Side-chain changes at the interface of a nanobody and a DUF2996 protein

The starting design is a 121-residue nanobody modelled against a DUF2996 domain-containing protein from Cyanobacteriota. All structures and binding effects described here are computed rather than measured.

Target sequence: MSETPETAAKRPVKEKAPALEDLPFAEFVGQHFVPKLGTALQEAGATDAVVELQDLAVQGRWGSYRFAVYFAKPELNAQKAFACGPRDRTLGTLEPFLIDERKITLDLLVFGVVQRLNAQKWLTIN

Starting design: QVQLQESGGGLVQPGGSLRLSCAASGRISSSYVDSWFRQAPGKEREFVAVANLNVGSTFYADSVQGRFTVSRDDAKNTVYLQMNSLKPEDTAVYYCAIRDFPRDRLPILYWGQGTQVTVSS

The two are predicted to dock like this:
């Protein structure tokens, strides 16, 4: 009869299930961020959108446009840069991305990309 | 098939400087981005800089901002990484990379072989 000295009172009141953001970087980005971003772009009118992860860059293209999100390290909280532009072989200026955010979530990443693309009027929602 | 060859690595004292070169051969489309990465022993690879030099825009990792500069000599098809005020934590194998954006297919990433930079007294 092996007995653990642990009781419910000794454990934290609630143990939360691990968030998607706790996954290893490549798994989170490849299995969740990339697909969800692709879906979000399609819902915003970019029905031919292709999104992929390539060596710390999440890259996408659709129609006459493309974008990239560069992560400094394989970590969600890493420093990030964003660039977008016409598909005519030139990305635009590299800008800081989500630099003031203390907690990076899947929804924030997806919303951040879509918002940047909407600000450039490359997505037609209405 | 683009081939990249780094040079200029070596041993340097803290506070010193090195200039890495990355010579490219082969055909690249007119749309590409130059990058520098590094990997220290026992650590994951991280980018040092991403540069779209055609529009004069470079993004540096915070750890090297203000100390490292990317430039390009178009006549030599060579990208440089000027590294100043070097610190022991900059010790790593440095890789250059080109992310090529051809019109009709997904981006293609080409890597150099790497060059060792060691910062030690």
């Amino acid at each position: 009869m092996s007995e653990t000295p642990e009781t419910a009172a000794k454990r934290p009141v609630k143990e939360k299930a691990p968030a998607l953001e706790d996954l290893p970087f490549a798994e989170f980005v490849g299995q969740h961020f990339v697909p969800k971003l692709g879906t979000a772009l399609q819902e915003a009118g970019a029905t031919d959108a292709v999104v992929e992860l390539q060596d710390l860059a999440v890259q996408g293209r659709w129609g006459s446009y493309r974008f990239a999100v560069y992560f400094a390290k394989p970590e969600l909280n890493a420093q990030k840069a964003f660039a977008c532009g016409p598909r005519d072989r030139t990305l635009g200026t590299l800008e800081p991305f989500l630099i003031d955010e203390r907690k990076i979530t899947l929804d924030l990443l997806v919303f951040g990309v879509v918002q940047r693309l909407n600000a450039q009027k490359w997505l037609t929602i209405n | 098939q683009v081939q990249l060859q780094e040079s200029g690595g070596g041993l340097v004292q803290p506070g010193g400087s090195l200039r890495l070169s990355c010579a490219a051969s082969g055909r690249i489309s007119s749309s590409y981005v130059d990058s520098w990465f590094r990997q220290a022993p026992g650590k994951e690879r991280e980018f040092v800089a991403v540069a779209n030099l055609n529009v004069g825009s470079t993004f540096y990792a915070d750890s090297v901002q203000g100390r490292f500069t990317v430039s390009r000599d178009d006549a030599k098809n060579t990208v440089y990484l000027q590294m100043n005020s070097l610190k022991p934590e900059d010790t790593a194998v440095y890789y250059c990379a080109i992310r090529d954006f051809p019109r009709d297919r997904l981006p293609i990433l080409y890597w150099g072989q790497g060059t060792q930079v060691t910062v030690s007294s």

Numbering is sequential along each chain and follows no antibody scheme, and residues belong to the binder unless marked as the target's. S31 in CDR1 and N52 and S57 in CDR2 hydrogen-bond to the backbone of the target's R89–L94 loop. Framework residue F47 and CDR2 residues V50 and F59 cover a patch around target Y70, A81 and L94, while Y60 and D62 hydrogen-bond to target Q79. CDR3 lies across the strands bearing target Q54, Q59 and R66. Each step mutates the best design so far, called the incumbent.

Step 1. I108->K, compared with the starting design, is predicted to reduce affinity for the target. This CDR3 isoleucine only grazes target Q54, and lysine finds no lasting partner. So small a change in contacts does not explain the loss, and I108 stays.

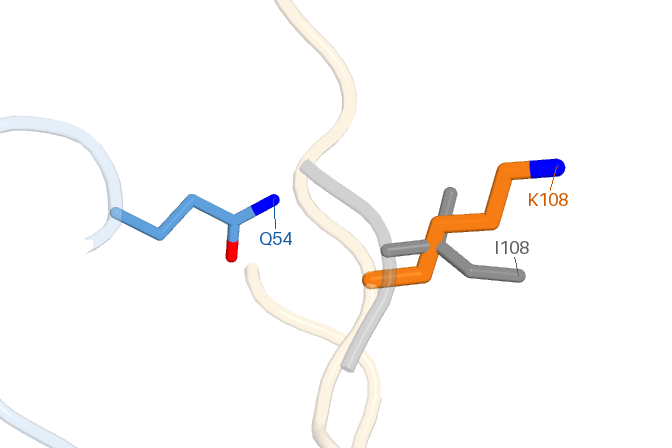
I108->K beside target Q54, with the old side chain in gray, the new one in orange and the target residue in blue. Dashes in these pictures mark polar contacts in a single prediction; the discussion ignores those that don't recur across predictions.

Step 2. The predicted effect of V55->R is to reduce binding sharply. The CDR2 valine sits at the fringe of target L91 and G92, and with arginine the binder can no longer be placed reliably. A long, charged side chain may be hard to accommodate against this loop. The mutation is dropped.

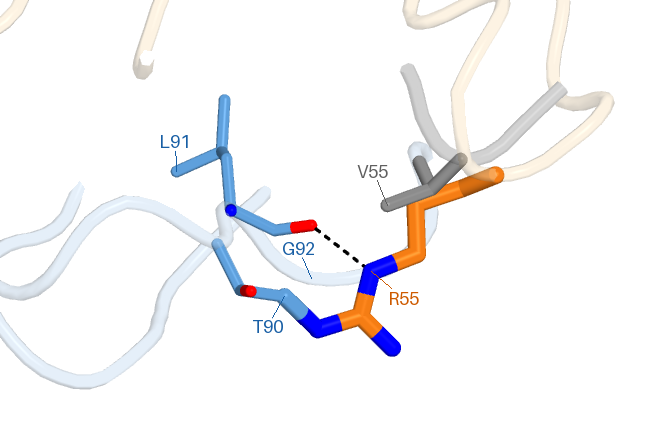
V55->R with target T90, L91 and G92.

Step 3. For V55->L, the computed binding outlook is likely neutral. Leucine rests against target G92, which valine only brushes, but the closer contact brings no clear benefit. The position appears to tolerate a modestly larger nonpolar group, and the incumbent keeps valine.

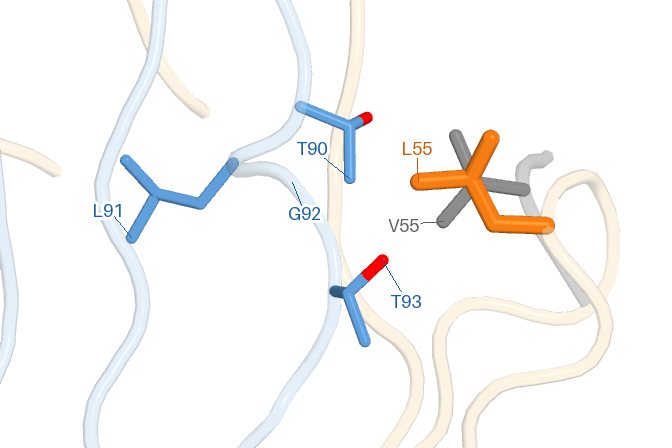
V55->L with target T90 through T93.

Step 4. In the prediction, R103->E seems to help binding. The CDR3 arginine hardly reaches target R87, whereas glutamate makes a backbone hydrogen bond to it and lies against target D88. Despite that acidic neighbour, the charge reversal plausibly relieves repulsion from target R66, R87 and R89. This variant becomes the incumbent.

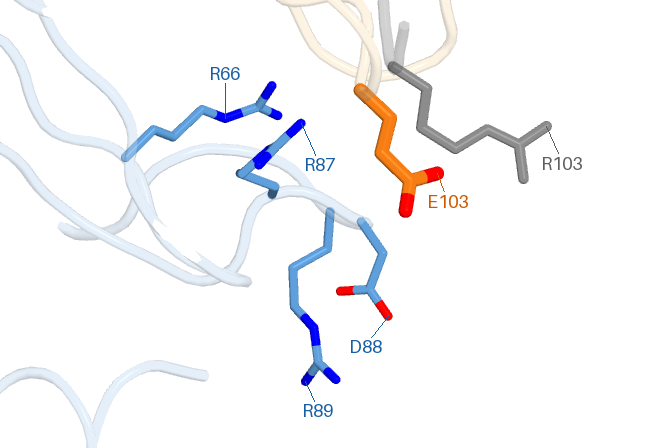
R103->E with target R66, R87, D88 and R89.

Step 5. Were the binder to take on S31->T, the expected result would be little change in binding. In the incumbent, this CDR1 serine hydrogen-bonds to target R66 and the backbone of target R89. Threonine gives up those bonds but sits against target R89 and T90, while N52 gains a bond to the backbone of target G92. These changes may offset one another, and S31 stays.

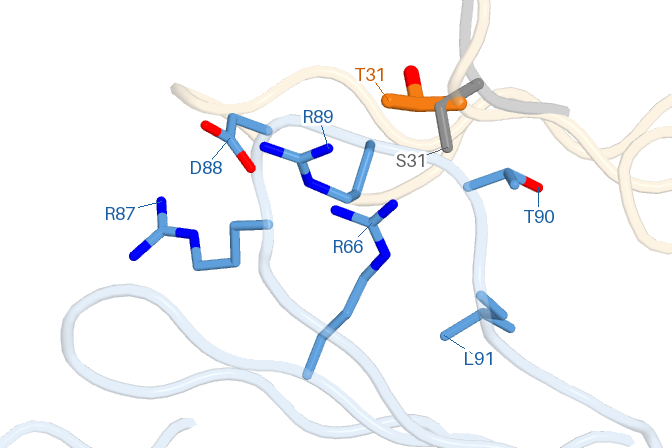
S31->T with target R66 and R87 through L91.

Step 6. According to the structural model, P107->L greatly decreases binding. The CDR3 proline makes a backbone hydrogen bond to target Q54 and leans on target Q59, while the leucine variant has no dependable docking arrangement. Leucine may be too bulky where CDR3 meets the strands, and it is not kept.

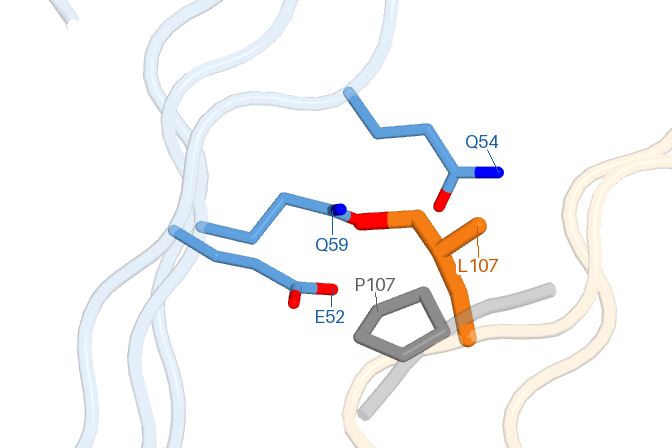
P107->L with target E52, Q54 and Q59.

Step 7. P107->G, compared with the incumbent, is predicted to enhance affinity. The backbone hydrogen bond moves from target Q54 to target Q59, which L106 now also touches, although R99 loses its bond to target Q59 and E103 its bond to target R87. Taken with the leucine result, this suggests that a small, flexible residue lets the main chain settle against the strands. G107 is carried forward.

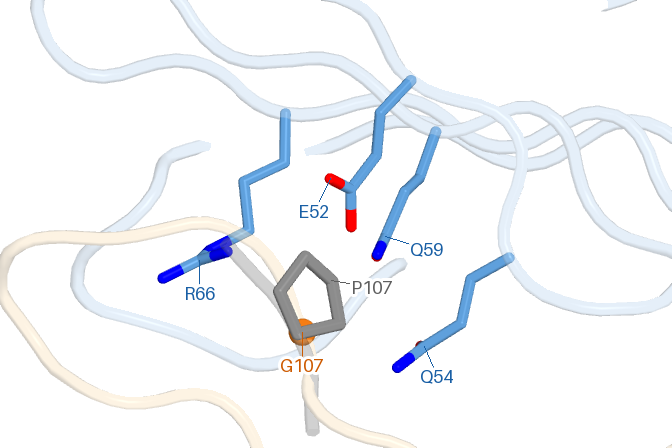
P107->G with target E52, Q54, Q59 and R66.

Step 8. The modelled effect of L109->Q is to improve binding. Both residues lie against target D55, but glutamine adds a backbone hydrogen bond to target Q54. Backbone bonds also form from G107 to target Q54 and from E103 to target R61. A polar residue may suit this polar edge and help seat CDR3, and Q109 joins the incumbent.

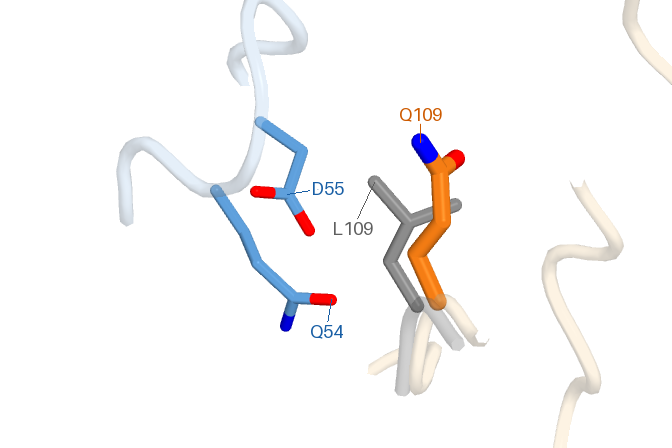
L109->Q with target Q54 and D55.

Step 9. For S57->F, the predicted binding outlook is strongly negative. The CDR2 serine fits against target T93 and hydrogen-bonds to the backbone of target L94. With phenylalanine no convincing complex emerges, perhaps because the ring cannot make that bond and crowds the loop. The incumbent stands.

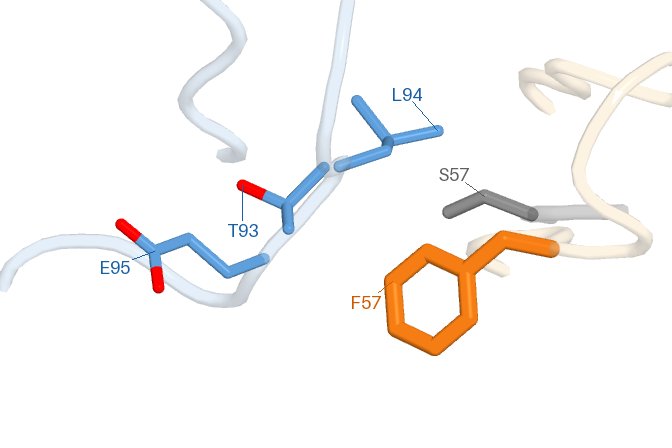
S57->F with target T93, L94 and E95.

Step 10. As modelled, F101->L seems neutral for binding. Leucine contacts target R66 and L91 just as phenylalanine does, and N52 picks up a hydrogen bond to target T90. Nonpolar packing at this CDR3 position apparently does not require an aromatic ring. F101 is retained.

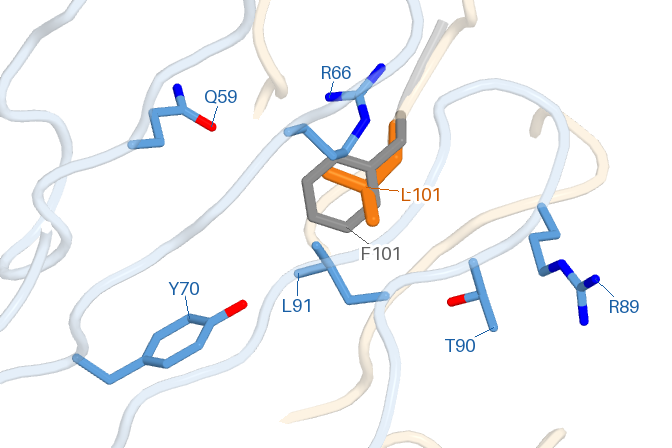
F101->L with target residues including R66, Y70 and L91.

Step 11. Were the binder to take on F59->W, the predicted result would be improved binding. Both rings lie on target Q79, K80 and A81, but tryptophan exchanges target E95 and P96 for target Y70, A72 and L94, and F47 now reaches target L56. Fuller coverage of this largely nonpolar patch probably outweighs the loss of the E46 salt bridge to target K73 and the G107 bond to target Q54. W59 enters the incumbent.

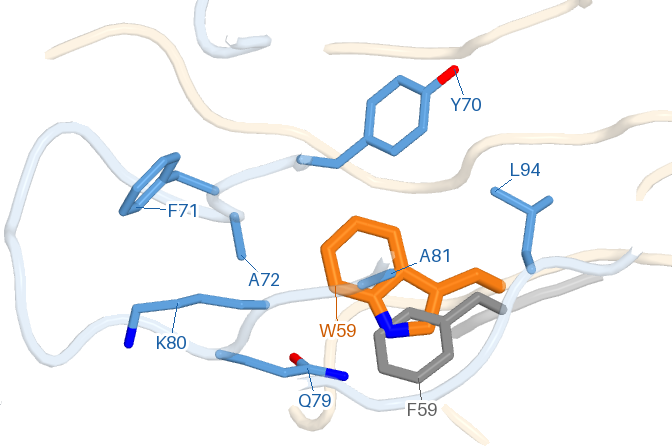
F59->W with target residues including Y70, A72, Q79, A81 and L94.

Step 12. According to the structural model, N52->G severely decreases binding. Asparagine hydrogen-bonds to the backbone of target L91, whereas glycine holds no stable contact. Although new contacts appear elsewhere, V50 leaves target Y70, S57 loses its bond to target L94, and R105 loses its backbone bond to target R66. N52 therefore seems to position more than its own part of CDR2, and it stays.

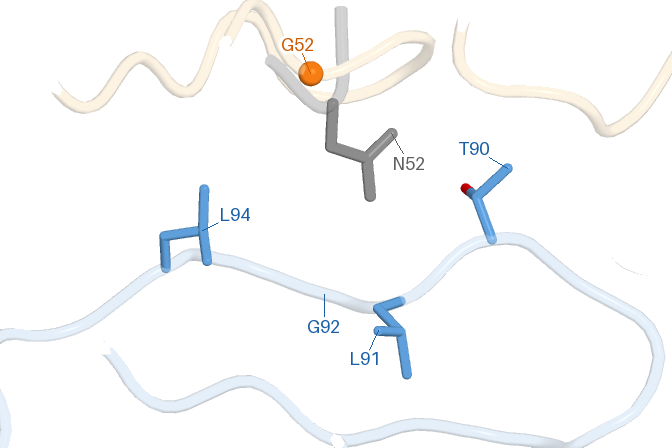
N52->G with target T90, L91, G92 and L94.

Step 13. S31->N is predicted to roughly preserve the incumbent's affinity. Like serine, asparagine touches target R89 and T90 and bonds to the backbone of the latter, but it lacks the bond to target R89. As with threonine, that bond appears dispensable. The incumbent is unchanged.

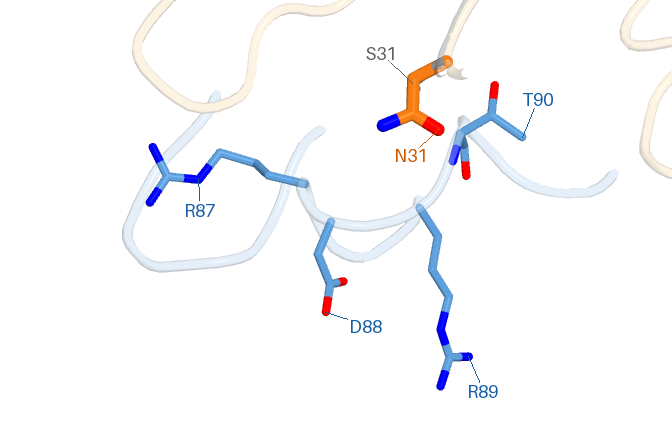
S31->N with target R87 through T90.

Step 14. What D104->Y does to computed binding is essentially nothing. The CDR3 aspartate only skims target R61, while tyrosine makes backbone hydrogen bonds to target R61 and D88. Meanwhile S31 loses its bond to the backbone of target T90, which may cancel any gain. D104 remains.

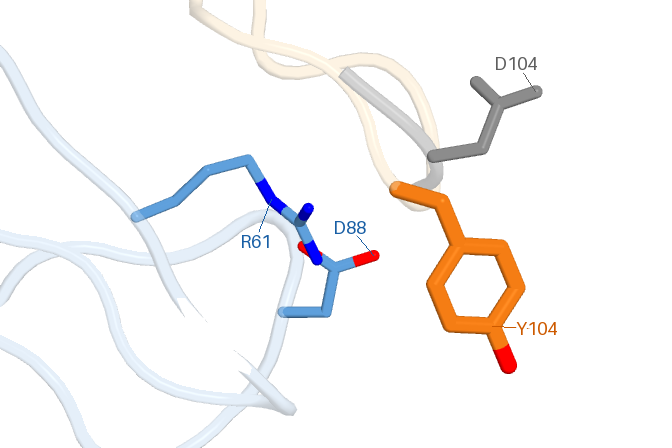
D104->Y with target R61 and D88.

Step 15. For S57->I, the modelled binding outlook is markedly negative. Isoleucine touches target L94 but loses serine's hydrogen bond to that residue's backbone and its contact with target T93. Together with the phenylalanine result, this points to a need for small size, a hydroxyl group or both. Serine is kept.

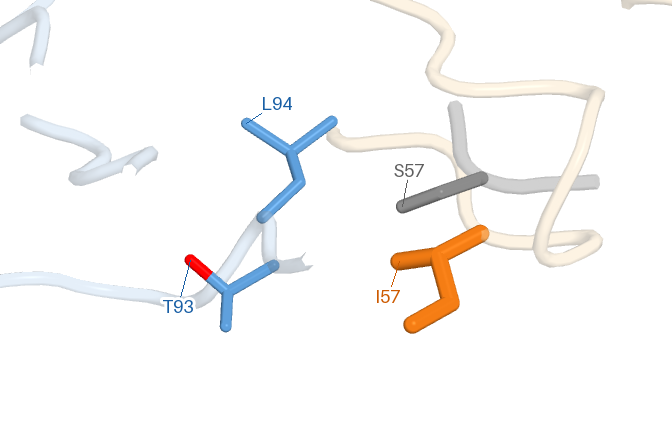
S57->I with target T93 and L94.

The best design overall is the incumbent from step 11, carrying F59->W, R103->E, P107->G and L109->Q. It is predicted to bind far better than the starting design, and its interface is modelled with confidence.

Final design: QVQLQESGGGLVQPGGSLRLSCAASGRISSSYVDSWFRQAPGKEREFVAVANLNVGSTWYADSVQGRFTVSRDDAKNTVYLQMNSLKPEDTAVYYCAIRDFPEDRLGIQYWGQGTQVTVSS

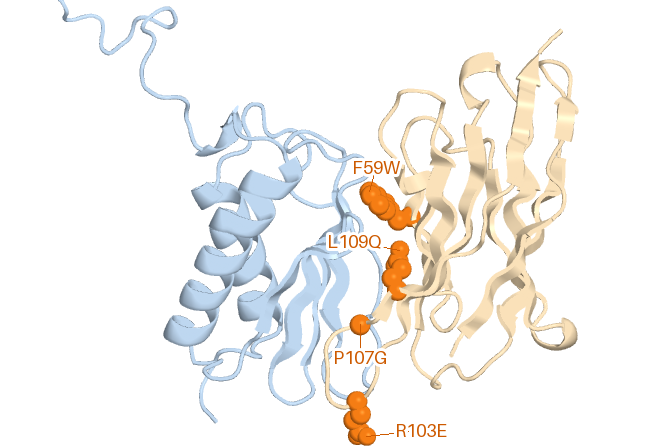
The final complex, with the target in pale blue, the binder in pale orange and the side chains that differ from the start as orange spheres.

Against this target, the predictions favor a large aromatic residue at binder position 59, where tryptophan joins F47 and V50 on the patch around target Y70. Along the target's R89–L94 loop they favor compact polar side chains that bond to its backbone, above all N52 and S57. In CDR3 they favor glutamate at 103 near the target's arginines, glycine at 107 against the strands, and glutamine at 109 beside target Q54 and D55. Y60, D62, R99, L106 and W111 also contribute contacts, though none is tested by mutation.

Positions 31, 101 and 104 tolerate the substitutions tried, as position 55 tolerates leucine, without predicted gain. The predictions argue against bulky nonpolar residues at 57 or 107, removal of the side chain at 52, and arginine at 55 or lysine at 108.